# Mutating a minibinder against a bacterial metal-dependent phosphohydrolase

The target was a bacterial metal-dependent phosphohydrolase.

Target sequence: MTSNAWNRDLFAKAWHFVTLKHSGQTYGGRLPEQQIEYINHLSSVAMEAMWILGNSTETYHADLFVQCALLHDTLEDTATEYAELQDIFGPEVAAGVLALTKNKTLPDKNQQMLDSLQRIRQQPREVWMVKMADRVTNLYHPPFYWDKNKIAAYRAEAQVIYDHLAEADALMAQRLAEKIEAYQAFL

Starting binder: DDDDDDDEEFFAQFRAFKFGINQLVAAKGSVENLSPDEKAYYKAFKARGKIFQKKRKKRPFRPYK

A model of the two together, with the target as the first chain:
């Protein structure tokens, strides 16, 4: 690989897929009445990935990074099957998305996070960066219904992600560290 | 029983079930490599996926938990 250019048709393929799979799904905004289309979150994670590809001095598997960013919640939050991802996007993308998917048979959120981080660390570094990019987008603002304890716990969890994954890329690590610091303003 | 409580239990059970199925398919390399008992389990998962999508449309998704 000699550049970080991503393939527009592979982007469009994943984009079409996620717009259908997440259709009608929303997440809560800063205000109680705000319902934001889920594609906004997926596009934000993809934007973080594409920015890294355009600015990092390291060379990555660009299409793996971009497609995993778009697809990262399909196994978690839709009826999408692993076999479906494997057939359409190949085994590397499917494995990356599976690693990014939490094992809900585990009893608590800390165990689910640590298990996922362990599995992510066995994937190409692009998948590590997707996890960090996902957290960067989620550190923009806490939802209106969280109290200070939940905000503090969420910030602490972001530090755990950083501690496990930061060596993947210096620019991605710096981005996440800045967002963790800025999140203190909500405490 | 409250329908909201039943739906939350369904979502939790479905996600756990789905993770196991997806890991199994990944380990076997394809659905075709599943044993007959495993294929029956996979079929039950697909049926539950249709129910999941219907219930998900009725409940707002909130990615921040």
């Amino acid at each position: 690989m000699t550049s970080n250019a991503w393939n527009r048709d592979l982007f469009a393929k994943a984009w079409h897929f996620v717009t259908l799979k997440h259709s009608g799904q929303t997440y809560g905004g800063r205000l109680p009445e705000q319902q934001i289309e889920y594609i906004n979150h997926l596009s934000s994670v993809a934007m973080e990935a594409m920015w890294i590809l355009g600015n990092s001095t390291e060379t990555y598997h660009a299409d793996l990074f971009v497609q995993c960013a778009l697809l990262h919640d399909t196994l978690e939050d839709t009826a999408t099957e692993y076999a479906e991802l494997q057939d359409i996007f190949g085994p590397e993308v499917a494995a990356g998305v599976l690693a990014l998917t939490k094992n809900k048979t585990l009893p608590d959120k800390n165990q689910q996070m640590l298990d996922s981080l362990q599995r992510i660390r066995q994937q190409p570094r692009e998948v590590w960066m997707v996890k960090m990019a996902d957290r960067v987008t989620n550190l923009y603002h806490p939802p209106f219904y969280w109290d200070k304890n939940k905000i503090a716990a969420y910030r602490a969890e972001a530090q755990v992600i950083y501690d496990h994954l930061a060596e993947a890329d210096a620019l991605m690590a710096q981005r996440l560290a800045e967002k963790i610091e800025a999140y203190q303003a909500f405490l | 029983d409250d329908d909201d409580d039943d739906d939350e239990e369904f979502f939790a059970q479905f996600r756990a079930f789905k993770f196991g199925i997806n890991q199994l398919v990944a380990a076997k390399g394809s659905v075709e490599n599943l044993s007959p008992d495993e294929k029956a389990y996979y079929k039950a998962f697909k049926a539950r996926g249709k129910i999941f999508q219907k219930k998900r449309k009725k409940r707002p998704f909130r990615p921040y938990k």

All structures and effects on binding were computed predictions, not measurements.

Round 1. Ala16 to Leu, Gln23 to Asn and Lys46 to Phe were together predicted to impair binding. Leu16 still touched target Thr105, and Asn23 met target Leu98. Phe46 lay against target Glu81 but could not replace the lysine's salt bridge, a plausible cost. The starting binder remained the working design.

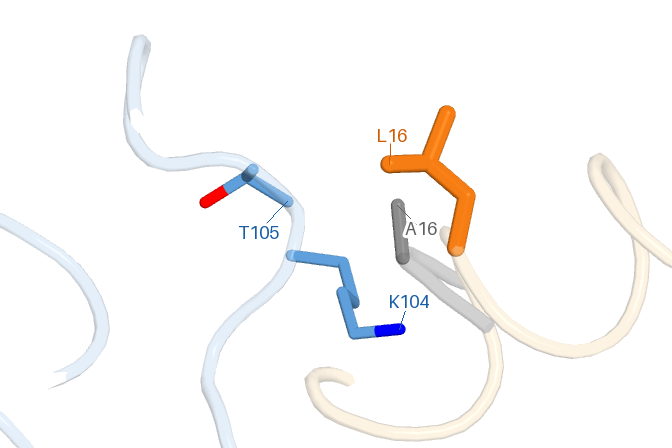
Ala16 to Leu near target Lys104 and Thr105, with the old side chain gray, the new one orange and target residues blue. In every panel, a dashed line is a polar contact in that particular model; some don't hold up in repeat predictions, and the text doesn't count them.

Round 2. Arg15 to Lys, Phe61 to Val and Pro63 to Leu were predicted to improve binding and entered the working design. Lys15 preserved the salt bridge to target Asp77. In the binder's tail, two largely idle positions engaged: Val61 settled against target Gln25, Tyr38 and Asp77 and formed a backbone hydrogen bond with Thr26, while Leu63 nestled among target Tyr27, Tyr38, His41 and Asn138. Covering these rings with aliphatic side chains probably helped.

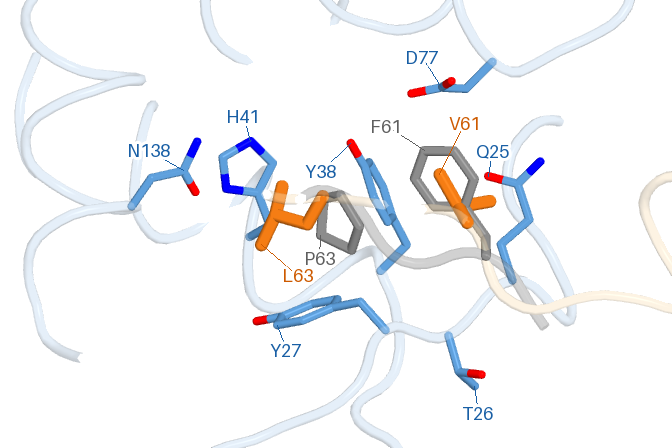
Phe61 to Val and Pro63 to Leu, with target Thr26, Tyr27, Tyr38 and His41.

Round 3. Ala12 to Asn, Phe19 to Pro and Leu63 to Gln were predicted to impair binding severely. No reliable complex emerged, so new contacts could not be read. Proline probably disturbed the first helix while removing a ring that had covered target Leu98, Thr101 to Asn103, and Arg119.

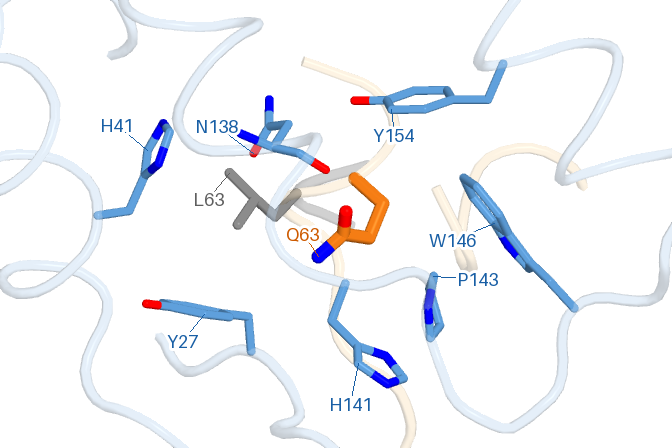
Leu63 to Gln, with target Tyr27, His41 and Asn138.

Round 4. Pairing Lys18 to Arg with Phe52 to Gln was predicted to impair binding greatly. Arg18 kept hydrogen bonds to the target backbone at Leu75 and Thr78 but lost that to Thr80. Gln52 only grazed target Ala79, whereas phenylalanine had covered Asp77 through Ala79. Either loss could have mattered.

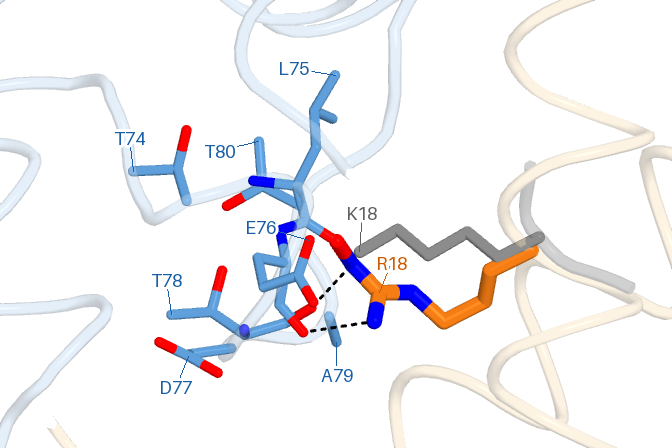
Lys18 to Arg beside target Thr74 through Thr80.

Round 5. Lys15 to Glu, Ala26 to Gly and Phe45 to Tyr were predicted to impair binding sharply. Glu15 formed a salt bridge with target Lys104 in place of Asp77, probably a poor trade beside an acidic loop. Gly26 nearly lost touch with target Tyr82, while Tyr45 stayed against target Glu81.

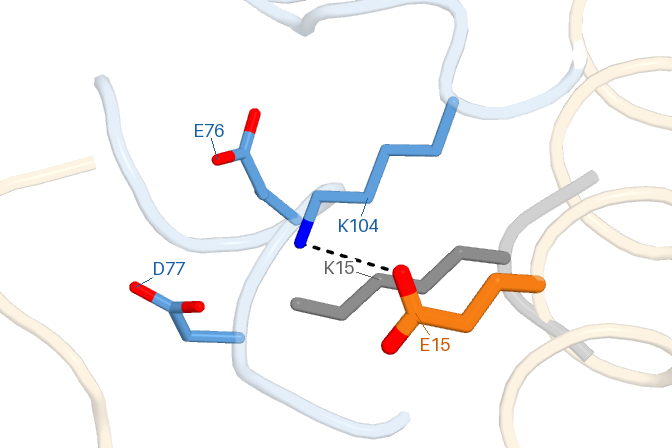
Lys15 to Glu, with target Glu76, Asp77 and Lys104.

Round 6. Binding was predicted to improve with Phe11 to Ile, Lys46 to Arg and Arg56 to Met, and all were kept. Arg46 conserved the salt bridge to target Glu81, and position 11 stayed off the interface. Position 56 shifted from target Gln25 to Asp77, perhaps usefully extending the surface covered by binder Phe52.

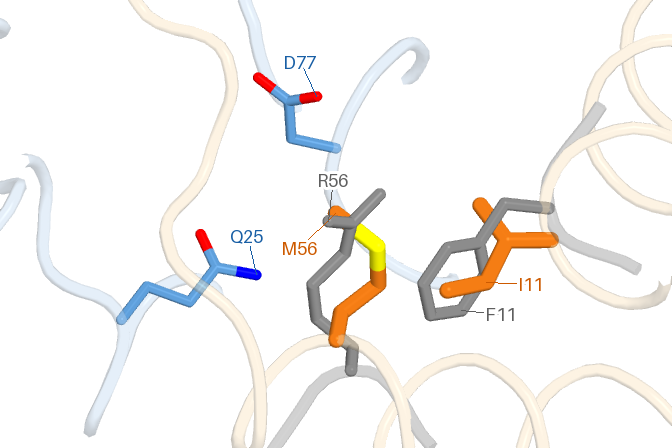
Arg56 to Met and Phe11 to Ile, with target Gln25 and Asp77.

Round 7. Phe52 to Leu with Tyr64 to Lys was predicted to impair binding heavily. Leu52, though hydrophobic, let go of target Asp77 through Ala79, and binder Met56 also left Asp77. Lys64 abandoned target Asn138, Pro143, Trp146 and Tyr154, so two separate patches suffered at once.

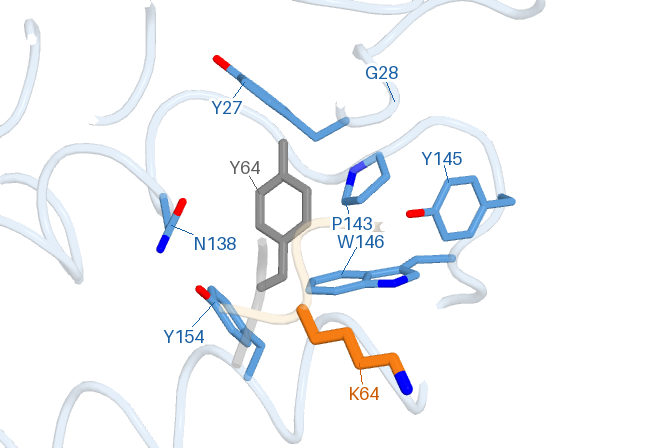
Tyr64 to Lys, with target Asn138, Pro143, Trp146 and Tyr154.

Round 8. Arg48 to Leu and Lys57 to Asn were predicted to improve binding and joined the working design. Position 48 stayed clear of the target, and position 57 still only skimmed the region around target Ser23. Binder Lys18 and Lys65 gained hydrogen bonds to target Glu76 and Lys102, respectively, but other interactions disappeared, so the contacts offered no clear explanation.

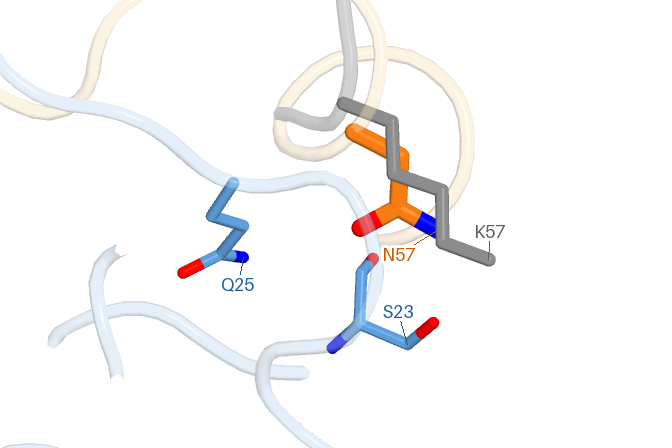
Lys57 to Asn near target Ser23 and Gln25.

Round 9. Ala26 to Met, Val61 to Lys and Tyr64 to Asn left predicted binding about unchanged and were not kept. Met26 reached beyond target Tyr82 to Ala95 and Leu98, possibly offsetting the loss of Val61's contacts. Asn64 touched the same target residues as the tyrosine, suggesting that a ring was not essential there.

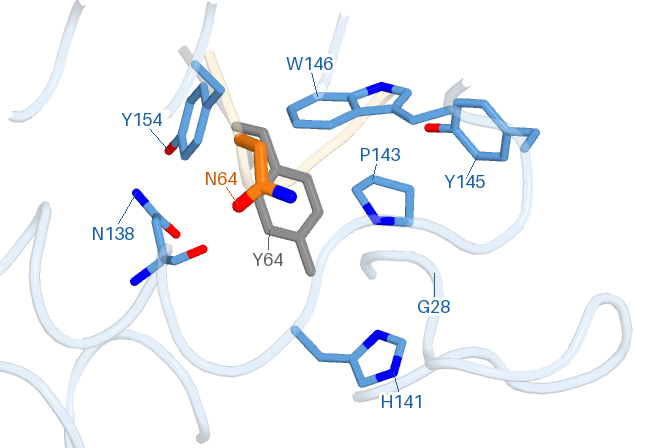
Tyr64 to Asn, with target Asn138, Pro143, Trp146 and Tyr154.

Round 10. Phe45 to Gln, Phe52 to Glu and Asn57 to Tyr were predicted to impair binding strongly. Gln45 lost target Glu81, and Glu52 lost target Asp77 and Thr78, perhaps through charge repulsion. Tyr57 newly covered that target loop and hydrogen-bonded to its Thr78 backbone, without rescuing the design.

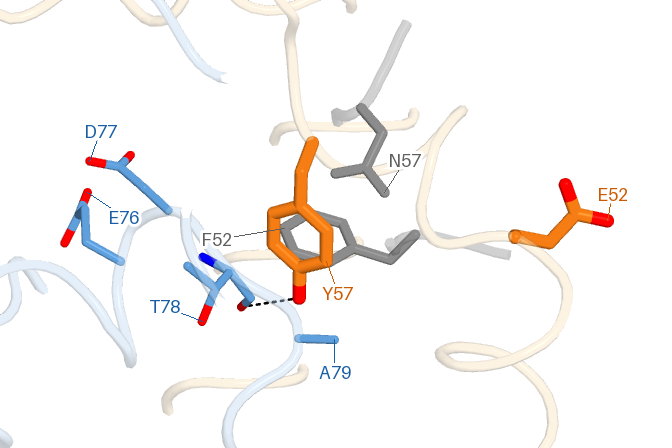
Asn57 to Tyr and Phe52 to Glu near target Glu76 through Ala79, with the old binder overlaid on the new pose.

Round 11. Together, Phe52 to Val, Pro60 to Val and Tyr64 to Ser were predicted to impair binding greatly. Val60 found target Tyr27, but the small Ser64 retained only target Trp146 and Tyr154. Val52 lost target Asp77 and Thr78, again suggesting that this loop favored a broad ring.

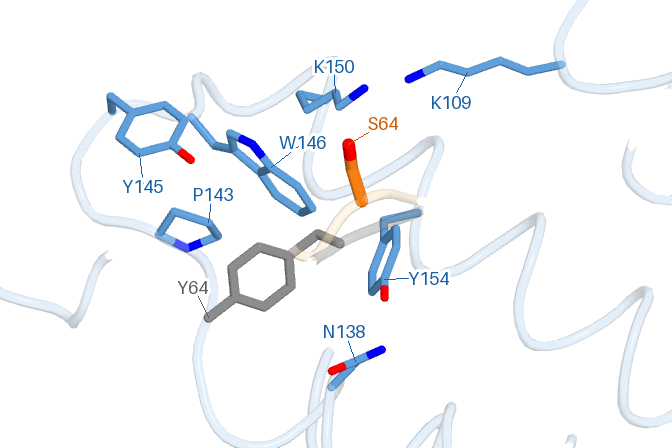
Tyr64 to Ser, with target Asn138, Pro143, Trp146 and Tyr154.

Round 12. Gln23 to Phe and Tyr42 to Arg were predicted to impair binding. Position 23 remained marginal, while Arg42 replaced a hydrogen bond to target Glu81 with a salt bridge. That looked favorable, so the cost may have lain elsewhere: binder Gln53 stopped resting on target Ala79, and binder Leu63 left target His41.

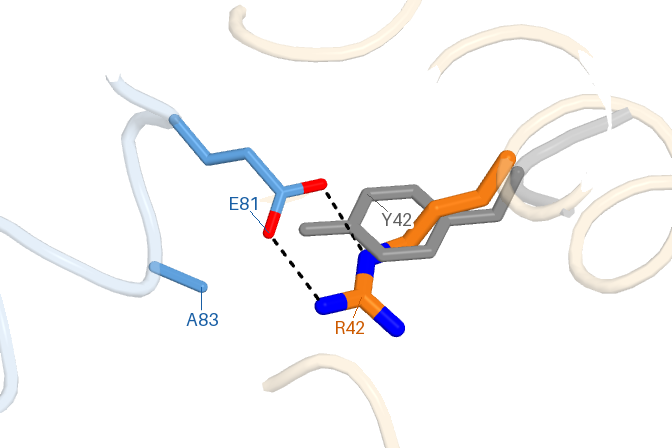
Tyr42 to Arg, with target Glu81 and Ala83.

Round 13. Ala12 to Tyr, Lys15 to Tyr and Phe45 to Glu were predicted to impair binding severely. Tyr12 remained peripheral. Tyr15 touched target Glu76 and Lys104 but gave up the salt bridges to Glu76 and Asp77, and Glu45 put a negative charge beside target Glu81. Both changes probably suited this acidic surface poorly.

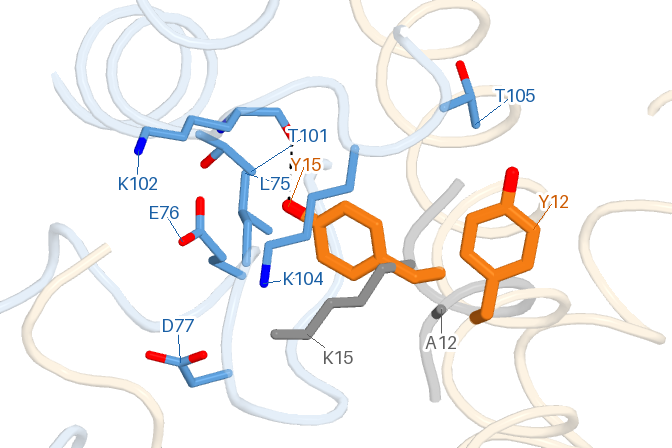
Lys15 to Tyr and Ala12 to Tyr, with target Glu76, Asp77 and Lys104.

Round 14. With Ile21 to Gln and Asn57 to Lys, predicted binding hardly moved, and the working design stood. Neither position engaged the target firmly before or after. Since restoring Lys57 seemed to cost little, Leu48 may have mattered more in round 8, though it was never tested alone.

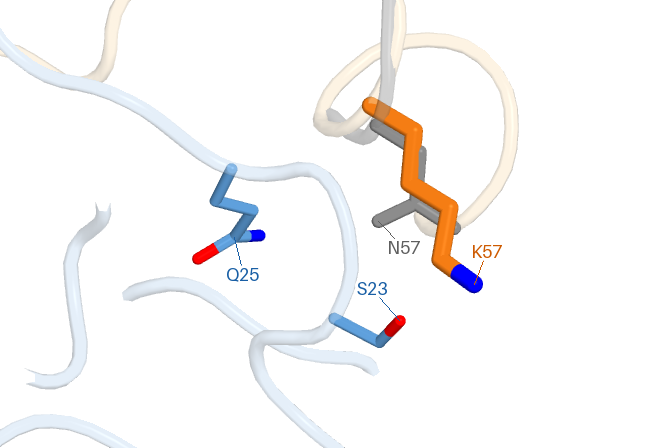
Asn57 to Lys near target Ser23 and Gln25.

Round 15. Ala26 to His, Leu63 to Ile and Lys65 to Leu were predicted to be roughly neutral and were set aside. His26 added a hydrogen bond to target Tyr82 and contact with Leu98. Ile63 largely disengaged, and Leu65 traded salt bridges with target Asp73 and Asp77 for contact with Tyr27 and Tyr140. Gains and losses may have cancelled.

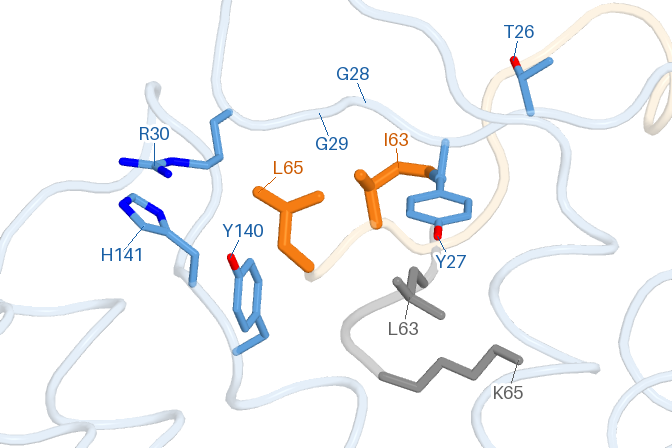
Lys65 to Leu and Leu63 to Ile near target Tyr27 and Tyr140, with the old binder overlaid on the new pose.

Round 16. Phe52 to Gly, Met56 to Leu and Arg59 to Lys were predicted to impair binding sharply. Leu56 still touched target Asp77, and position 59 had little contact to lose. The likeliest cause was Gly52, which gave up target Asp77 and Thr78 and may have loosened the second helix.

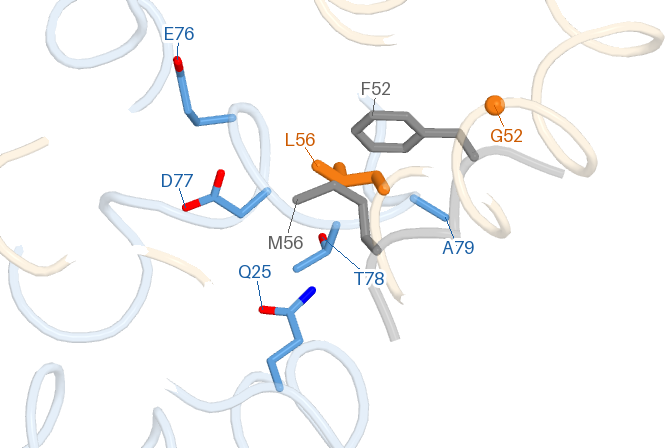
Met56 to Leu and Phe52 to Gly, with target Gln25 and Glu76 through Ala79.

Round 17. Ala16 to Gly, Val61 to Phe and Leu63 to Trp made little difference to predicted binding and were not adopted. Gly16 loosened contact with target Lys104 and Thr105. Phe61 kept valine's contacts and added target Tyr27, while the bulky Trp63 left leucine's site for target Gly28 to Arg30, Pro142 and Pro143. The tail apparently had more than one workable arrangement.

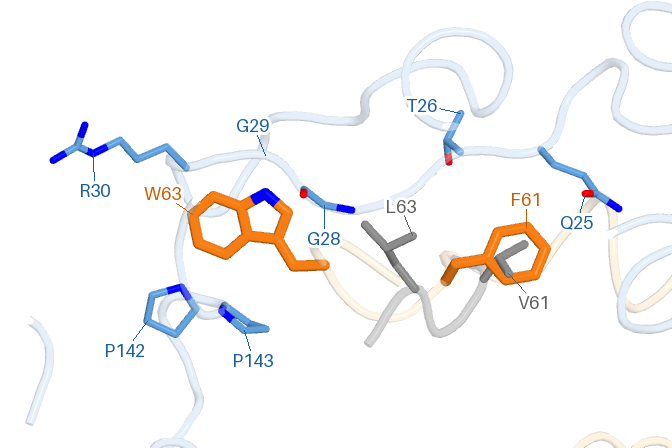
Leu63 to Trp and Val61 to Phe near target Thr26, Gly28, Arg30 and Pro143, with the old binder overlaid on the new pose.

The best design was the one from round 8, combining the mutations of rounds 2, 6 and 8. It was predicted to bind far better than the start, with a confidently modelled interface.

Final binder: DDDDDDDEEFIAQFKAFKFGINQLVAAKGSVENLSPDEKAYYKAFRALGKIFQKKMNKRPVRLYK

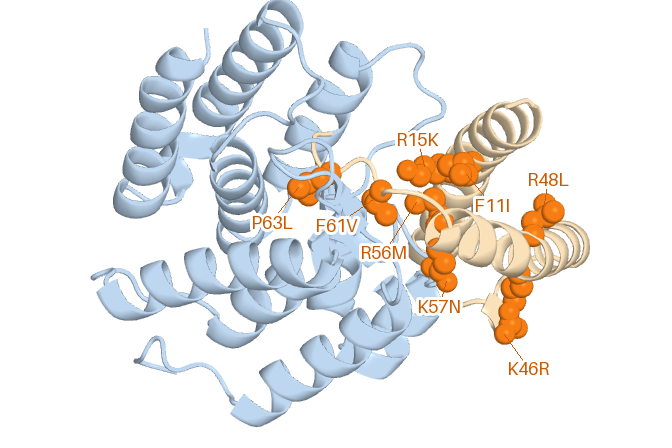
The final complex, with the target pale blue, the binder pale orange and side chains that differ from the start as orange spheres.

The predictions favored a binder that met the target's acidic stretch from Asp73 to Glu81 with positive charges and aromatic rings. On the binder, that meant Lys15 against target Glu76 and Asp77, Lys18 donating hydrogen bonds to the nearby backbone, and a basic residue at 46 joining Tyr42 and Phe45 around target Glu81. Binder Phe52, over target Asp77 and Thr78, gave the most consistent signal: every design lacking it fared far worse, although each carried other mutations too. Binder Phe19 covered a neighboring patch around target Leu98 and Arg119.

The binder's tail was favored with Val61 and Leu63 near target Tyr38 and Tyr27, and Tyr64 against target Pro143 and Trp146. These positions tolerated some substitutions in combination, as did position 26 beside target Tyr82. The predictions argued against acidic residues at 15, 45 or 52, smaller side chains at 52, losing the positive charge at 15 or 46, and proline within the first helix.